# Reading an Acidic, Alanine-Lined Surface: A Minibinder Against VapC

The target was the ribonuclease VapC from *Thiomonas arsenitoxydans*, the toxin half of a toxin-antitoxin pair. Its chosen site posed two chemical problems side by side. One part was acidic: D13 in a loop, with E18 and E25 on the helix that follows. The other was a helix offering small or greasy side chains (I54, A55, A58, V59), bordered by the polar residues N51, Q61 and Q62. A binder therefore had to answer negative charge in one place and fit closely against a shallow, mostly nonpolar surface in another.

Target sequence: MVDSSAWLEYFADGPSAEHFAPIIEKPEALLVPTITLFEVFKRVAVQRDENDAIACVAVMQQGEVVPIDAARALQAAKLSLKHRLPTADSLIYATAQQAGAELWTQNADFEGLPGVRHFSKARI

The binder was a 63-residue minibinder. Its helix 1 ran past both regions, while helix 2 lay over the far end of the alanine-lined helix.

Starting binder sequence: MNPKTQALIDEILLRMMRRQVSRLLEEKAREGVSGETVAEELKELIKELIEFFRKIQEIASQL

Modelled complex:
């Protein structure tokens, strides 16, 4: 799995895109929580426009889209309290934990958590 | 589909194609396999990317 920070880096072709490309470009093994679709769509629509946001989420939906059910929501609430994670981050982390998937991210909120591969944002 | 949406999908796919082709060529050079083997694997990679592109376009047209 990757979080929205990785997707946004990938779509922007930013300095760290090469770190995330190997996992993103294997969509048959990629889990995509619905909260991640929400975050990327909204960010791209605000920063660029809705037409670009549609392109991004169309690419993302080549992975396995994972909805948020009641069990996942409650597990996310527990993880949010335990690790002081924001709501969206906790839903993403709960999805990764439940699937036994490693989470690749450049978001510092996840740094040091079990099952997370954190990449520092490239300078400049 | 909106032309701007199509243009960004094309750009993303071209970046993906360049990365995957370069990765394939580098791996096969290290393995020392024949040029005929490389050509066959490249052909299969391109077929997969074309199908991936078609699926993305279909989803984008529904949004």

Every structure and every change in binding described here was computed, the latter from how a structure-predicting model judged each variant's interface; nothing was measured. Each round was compared with the incumbent, the best design so far.

## Round 1: L8M

In this binder, L8M was predicted to leave binding essentially unaltered, so the starting design remained the incumbent. Position 8 sits on helix 1, where L8 rested against the target's D52 and A55. M8 touched the same two residues, and nearby T5 of the binder gained contact with N51. Leucine and methionine are both nonpolar and similar in size, which probably explains the small effect.

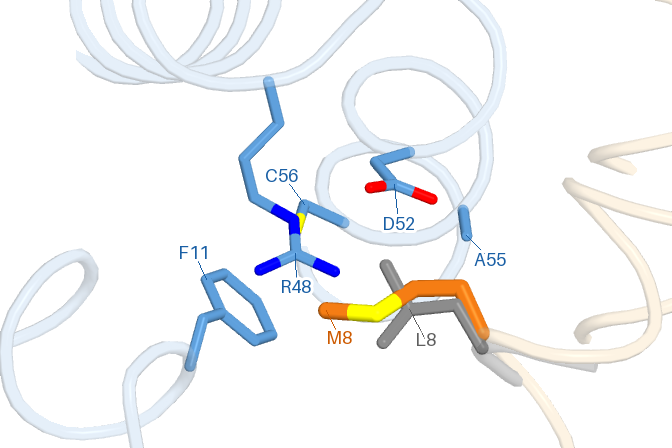
Close-up of L8M, with the old side chain gray, the new one orange, and target residues including D52 and A55 blue. Here and below, any dashes link polar atoms that lie close in one sampled model; the text counts only contacts that most of the models share.

## Round 2: K4N and T5S

Following K4N and T5S, this binder was expected to bind the target far less tightly, and the incumbent stood. Both positions are at the start of helix 1. K4 had paired its positive charge with the target's D49 and lain against N51; N4 only grazed N51 and D52. T5 had hydrogen-bonded to the backbone of N51 and touched I54 and A55, whereas S5 made only slight contact with N51 and A55. The binder's N2 also came away from N51. Lost charge pairing and smaller side chains are a likely cause, but the two replacements cannot be separated.

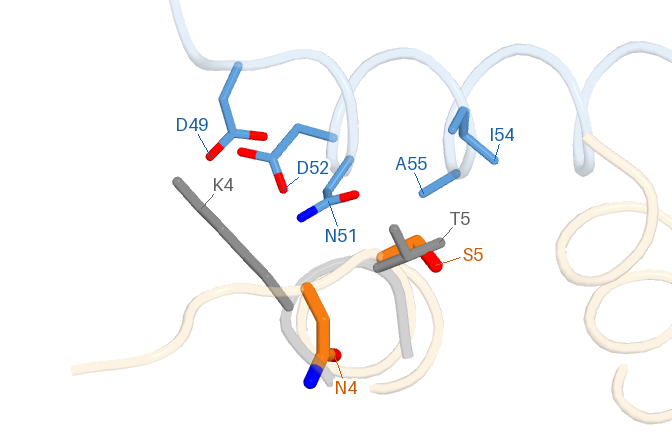
Close-up of K4N and T5S near target residues D49, N51, D52, I54 and A55.

## Round 3: R19N

The R19N variant would bind the target far worse, probably, so it was not carried forward. R19, on helix 1, had formed salt bridges with D13 and E25 and lain against A21. N19 kept only E25, through contact and a hydrogen bond. The binder's R15 shifted its hydrogen bond from the backbone of F11 to that of Y10, and N2 lost its hydrogen bond to N51. Asparagine is short and uncharged, so it presumably could not replace an arginine that served two acids at once.

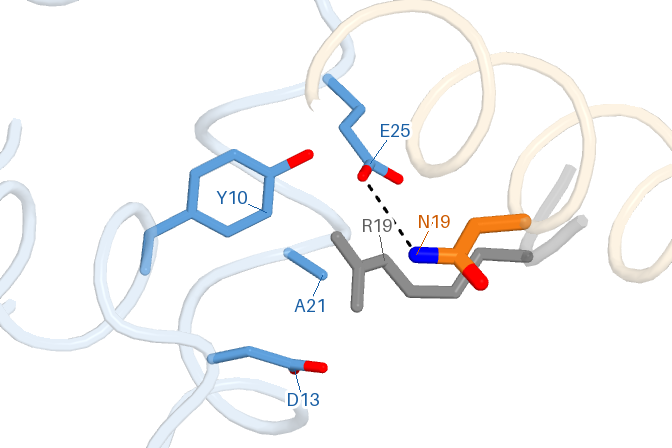
Close-up of R19N near target residues Y10, D13, A21 and E25.

## Round 4: L8Y and R15E

Versus the incumbent, the binder with L8Y and R15E was predicted to bind far worse, and the starting design was kept. Y8 actually reached more of the target than L8 had: it touched R48, D52, A55 and C56 and hydrogen-bonded to the backbone of F11. At position 15, further along helix 1, R15 had made that backbone hydrogen bond itself and rested against D13. E15 instead set a negative charge near the negative D13. That repulsion is a plausible reason for the loss, though the pairing leaves Y8's share unknown.

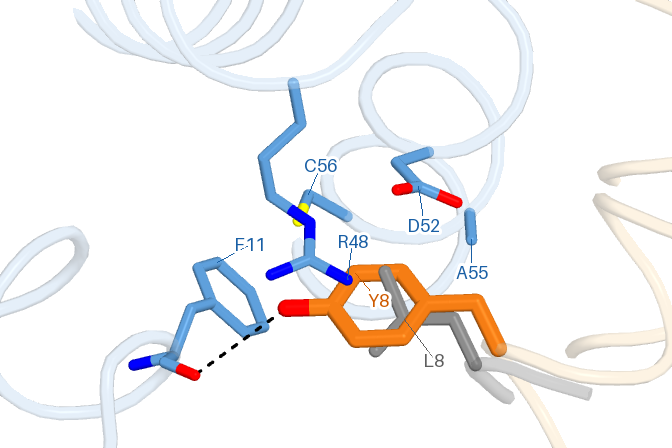
Close-up of L8Y near target residues F11, R48, D52, A55 and C56.

## Round 5: K55R

In this binder, K55R was predicted to make no real difference to binding, and the incumbent did not change. Position 55 is on helix 2, at the edge of the interface, where K55 made only passing contact with the target's Q62. R55 formed a hydrogen bond to Q62. The positive charge was conserved, and one added polar contact at this margin seemingly counted for little.

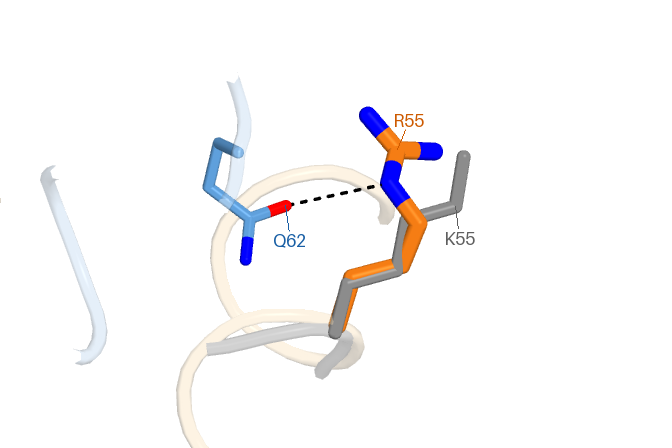
Close-up of K55R near target residue Q62.

## Round 6: L8M and F53K

Following L8M and F53K, this binder was expected to bind the target more tightly, and it became the new incumbent, carrying M8 and K53. M8 again lay against D52 and A55, as L8 had, and T5 again gained contact with N51. On helix 2, neither F53 nor K53 held a lasting contact with the target. Since L8M alone had made little difference in round 1, the comparison points towards F53K, although it was never tried by itself. The contacts do not explain how it would help.

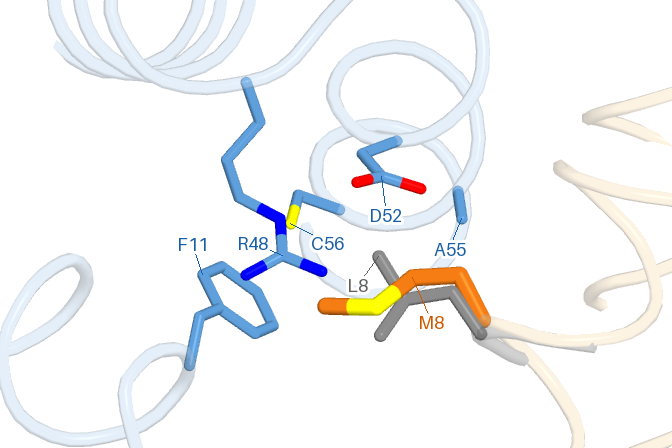
Close-up of L8M near target residues F11, R48, D52, A55 and C56.

## Round 7: T5Q and R19Y

The variant with T5Q and R19Y would bind the target far worse, probably, and the incumbent held. In the incumbent, R19 formed salt bridges with D13, E18 and E25 and lay against E18 and A21. Y19 spread over Y10, A17, E18, A21 and E25 and hydrogen-bonded to D13, but had no charge to offer the acids. The binder's R18 did form a salt bridge with D13. Q5 hydrogen-bonded to N51, yet gave up T5's contacts with I54 and A55. Losing R19's charge is a likely factor, but this round alone could not apportion the blame.

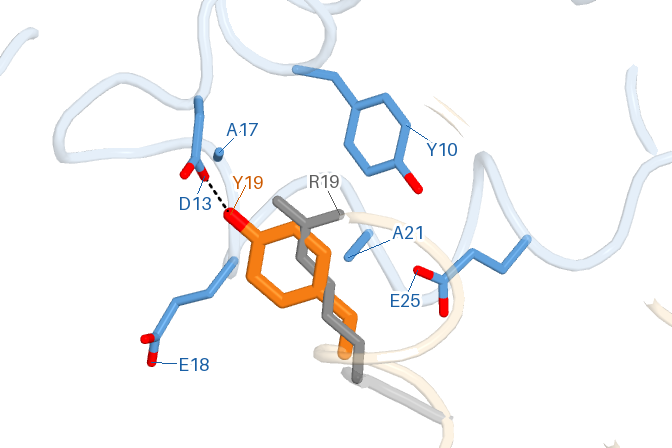
Close-up of R19Y near target residues Y10, D13, A17, E18, A21 and E25.

## Round 8: F52S

Versus the incumbent, F52S was predicted to bind about equally well, so it was not adopted. F52, on helix 2, had rested against the target's P27 and Q62. S52 lost the contact with P27 but hydrogen-bonded to Q62. On helix 1, M16 newly touched Y10 and Q20 touched E25. Exchanging a large aromatic side chain for a small polar one may have cost nonpolar contact and gained polar contact in similar measure.

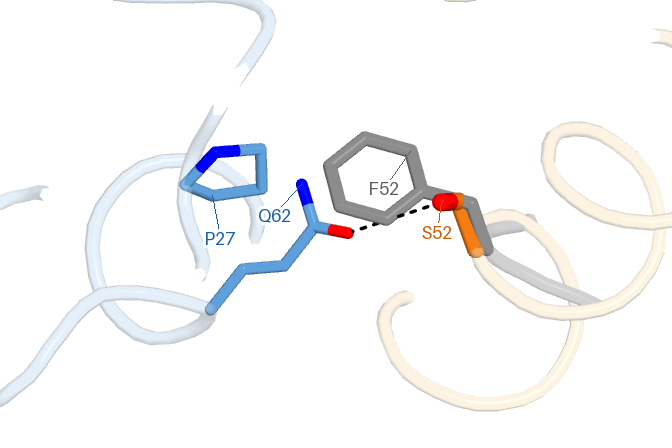
Close-up of F52S near target residues P27 and Q62.

## Round 9: R19Y

In this binder, R19Y was predicted to reduce binding greatly, and the incumbent was retained. This was the tyrosine of round 7 without its partner. Y19 touched Y10, E18 and A21 and hydrogen-bonded to D13, while all three of R19's salt bridges disappeared. New contacts from T5 to N51, I12 to C56 and M16 to Y10 did not rescue the prediction. R19Y was therefore damaging without T5Q, presumably because a neutral aromatic ring cannot balance several acids.

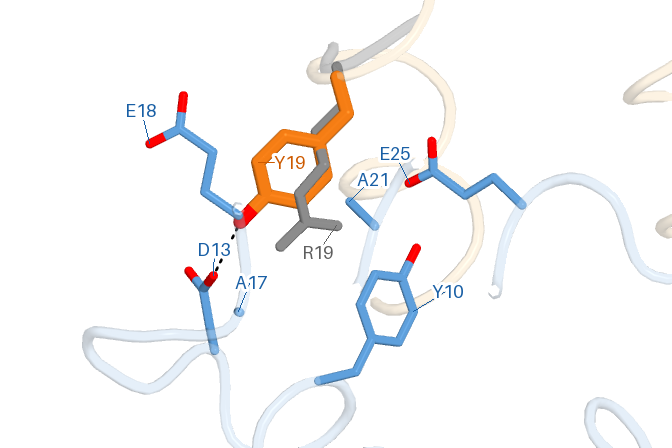
Close-up of R19Y as a single replacement near target residues Y10, D13, A17, E18, A21 and E25.

## Round 10: R15N and Q20E

Following R15N and Q20E, this binder was expected to bind the target less tightly, and the incumbent stayed in place. R15 had hydrogen-bonded to the backbone of F11 and formed a salt bridge with D13; N15 kept only contact with D13, while the binder's R18 took up a salt bridge there. Q20 had brushed E25, and E20 brought a second negative charge close to it. Repulsion at E25 is a reasonable suspect, but two replacements were made.

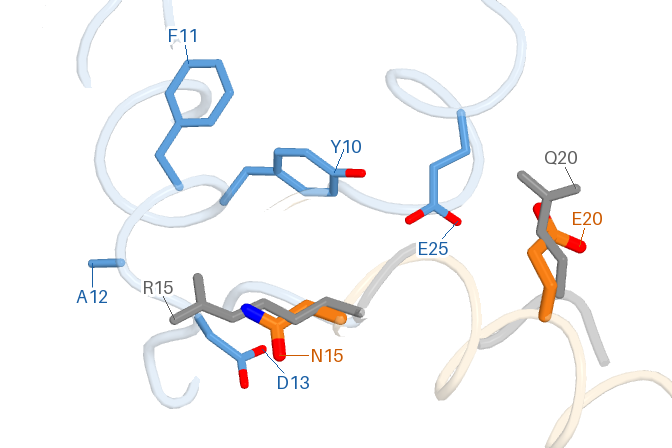
Close-up of R15N and Q20E near target residues Y10, F11, A12, D13 and E25.

## Round 11: I9L and R19H

The variant with I9L and R19H would bind the target far worse, probably, and was set aside. L9 lay against A55 just as I9 had. H19, by contrast, held only E25, through contact and a hydrogen bond, and the salt bridges to D13, E18 and E25 were gone. The contacts suggest position 19 as the main source of the loss, though I9L was not tested alone.

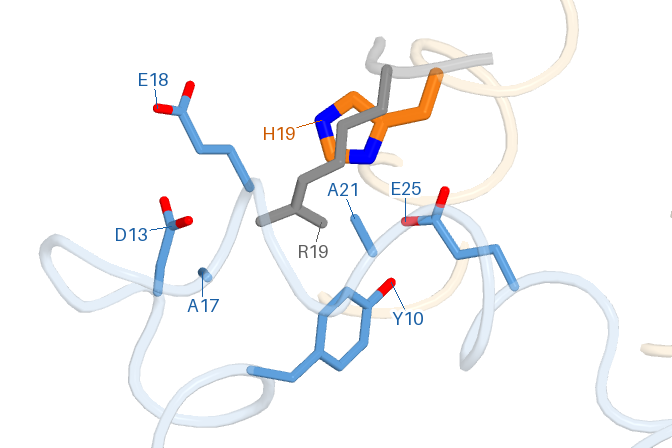
Close-up of R19H near target residues Y10, D13, A17, E18, A21 and E25.

## Round 12: R23M and I56Y

Versus the incumbent, the binder with R23M and I56Y was predicted to bind far worse, so neither replacement was kept. R23, on helix 1, had formed a salt bridge with E25; M23 had no lasting contact. I56, on helix 2, had nestled against A58, V59 and Q62, while Y56 just met A58. The loss of a charge pair and of nonpolar contact fits the result, but their shares are unknown.

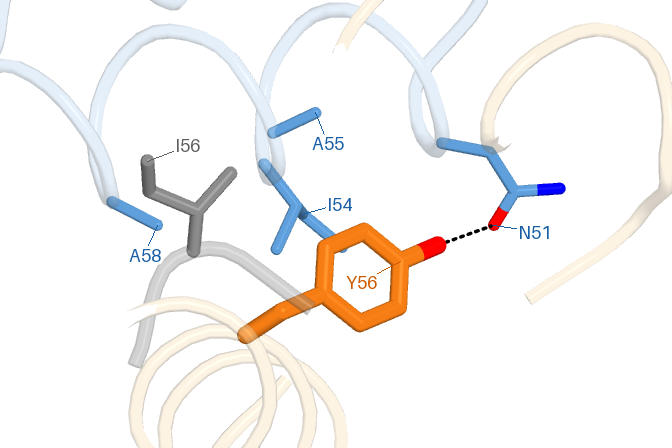
Close-up of I56Y near target residues N51, I54, A55 and A58, with the old binder laid onto the new pose.

## Round 13: M16F and R23N

In this binder, M16F and R23N together were predicted to reduce binding, and the incumbent survived. F16 still touched E25, as M16 had. N23 made no lasting contact, so R23's salt bridge with E25 vanished, and R19 also lost its contact and salt bridge with E18. Weaker charge pairing is the likelier reason, though the replacements were not separated.

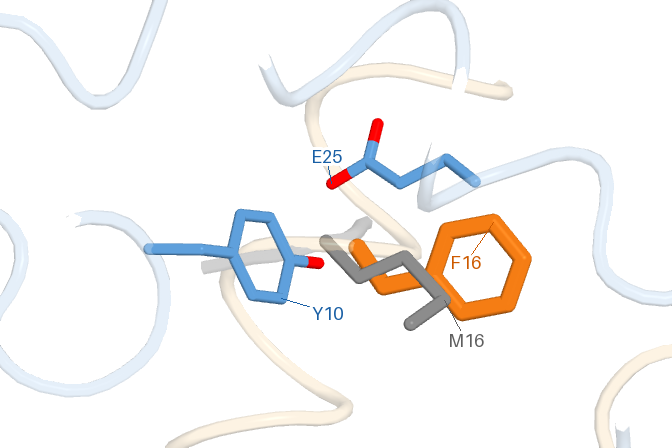
Close-up of M16F near target residues Y10 and E25.

## Round 14: R19K

Following R19K, this binder was expected to bind the target far less tightly, leaving the incumbent unchanged. K19 kept the positive charge and its salt bridges with D13 and E18, but lost E25 and the contact with A21. R15 also lost its salt bridge with D13. Positive charge alone was evidently not enough in the model; arginine's wider set of contacts seems to have mattered.

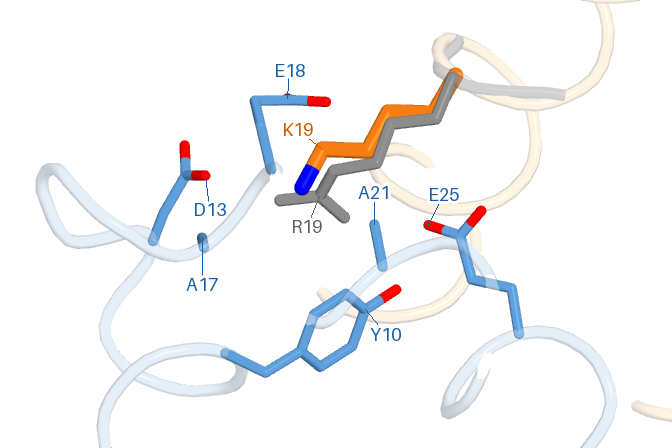
Close-up of R19K near target residues Y10, D13, A17, E18, A21 and E25.

## Round 15: R15N and Q20L

The variant with R15N and Q20L would bind the target about equally well, probably, so the incumbent remained. N15 made only slight contact with D13, and R18 again formed a salt bridge there. L20 lay against E25. Round 10 had carried the same R15N, so the contrast between them isolates leucine from glutamate at position 20: the model favored the neutral side chain beside E25, consistent with relief from repulsion.

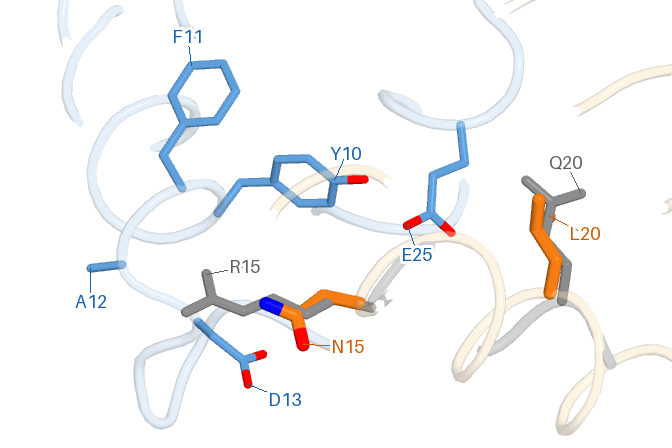
Close-up of R15N and Q20L near target residues Y10, F11, A12, D13 and E25.

## Round 16: I59T

Versus the incumbent, I59T was predicted to bind better, and it was carried forward. I59, on helix 2, had rested against A58 and Q61. T59 kept both contacts and added a hydrogen bond to Q62. Threonine's mix of polar and nonpolar character may suit this border, although a hydrogen bond to Q62 had brought no predicted gain in rounds 5 and 8.

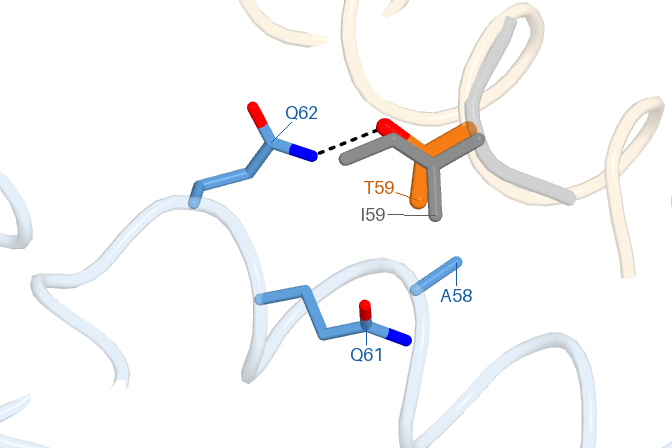
Close-up of I59T near target residues A58, Q61 and Q62.

## The final design

The best design overall was the round 16 binder, which differed from the start by L8M, F53K and I59T and was predicted to bind better than it.

Final binder sequence: MNPKTQAMIDEILLRMMRRQVSRLLEEKAREGVSGETVAEELKELIKELIEFKRKIQETASQL

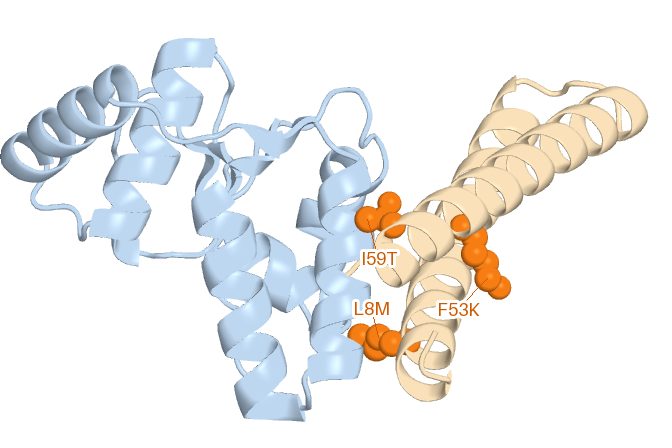
The whole final complex, with the target pale blue, the binder pale orange, and the side chains that differ from the start as orange spheres.

## What this target wants from a binder

The predictions favor, above all, an arginine at position 19, facing D13, E18 and E25. Asparagine, tyrosine and lysine each looked far worse there as single replacements, and histidine did so alongside I9L. Charge, reach and breadth of contact all appear to matter. R23 probably supports it through E25, but both of its replacements came with a partner.

Position 15 is more forgiving. Asparagine was tolerated when leucine occupied position 20, while glutamate at 15 accompanied a large predicted loss. Near D13 and E25, added negative charge is best avoided.

Along the alanine-lined helix, the predictions favor compact side chains that fit closely. Leucine and methionine were interchangeable at position 8, and I56 deserves caution because tyrosine there coincided with a large loss. K4 and T5 also seem worth keeping near N51, though their separate contributions remain unresolved.

Around Q62, polar side chains are acceptable, and threonine at 59 was favored where it also kept its contacts with A58 and Q61. A new hydrogen bond alone is no guarantee of improvement. Lysine at 53 may help too, for reasons the contacts do not reveal.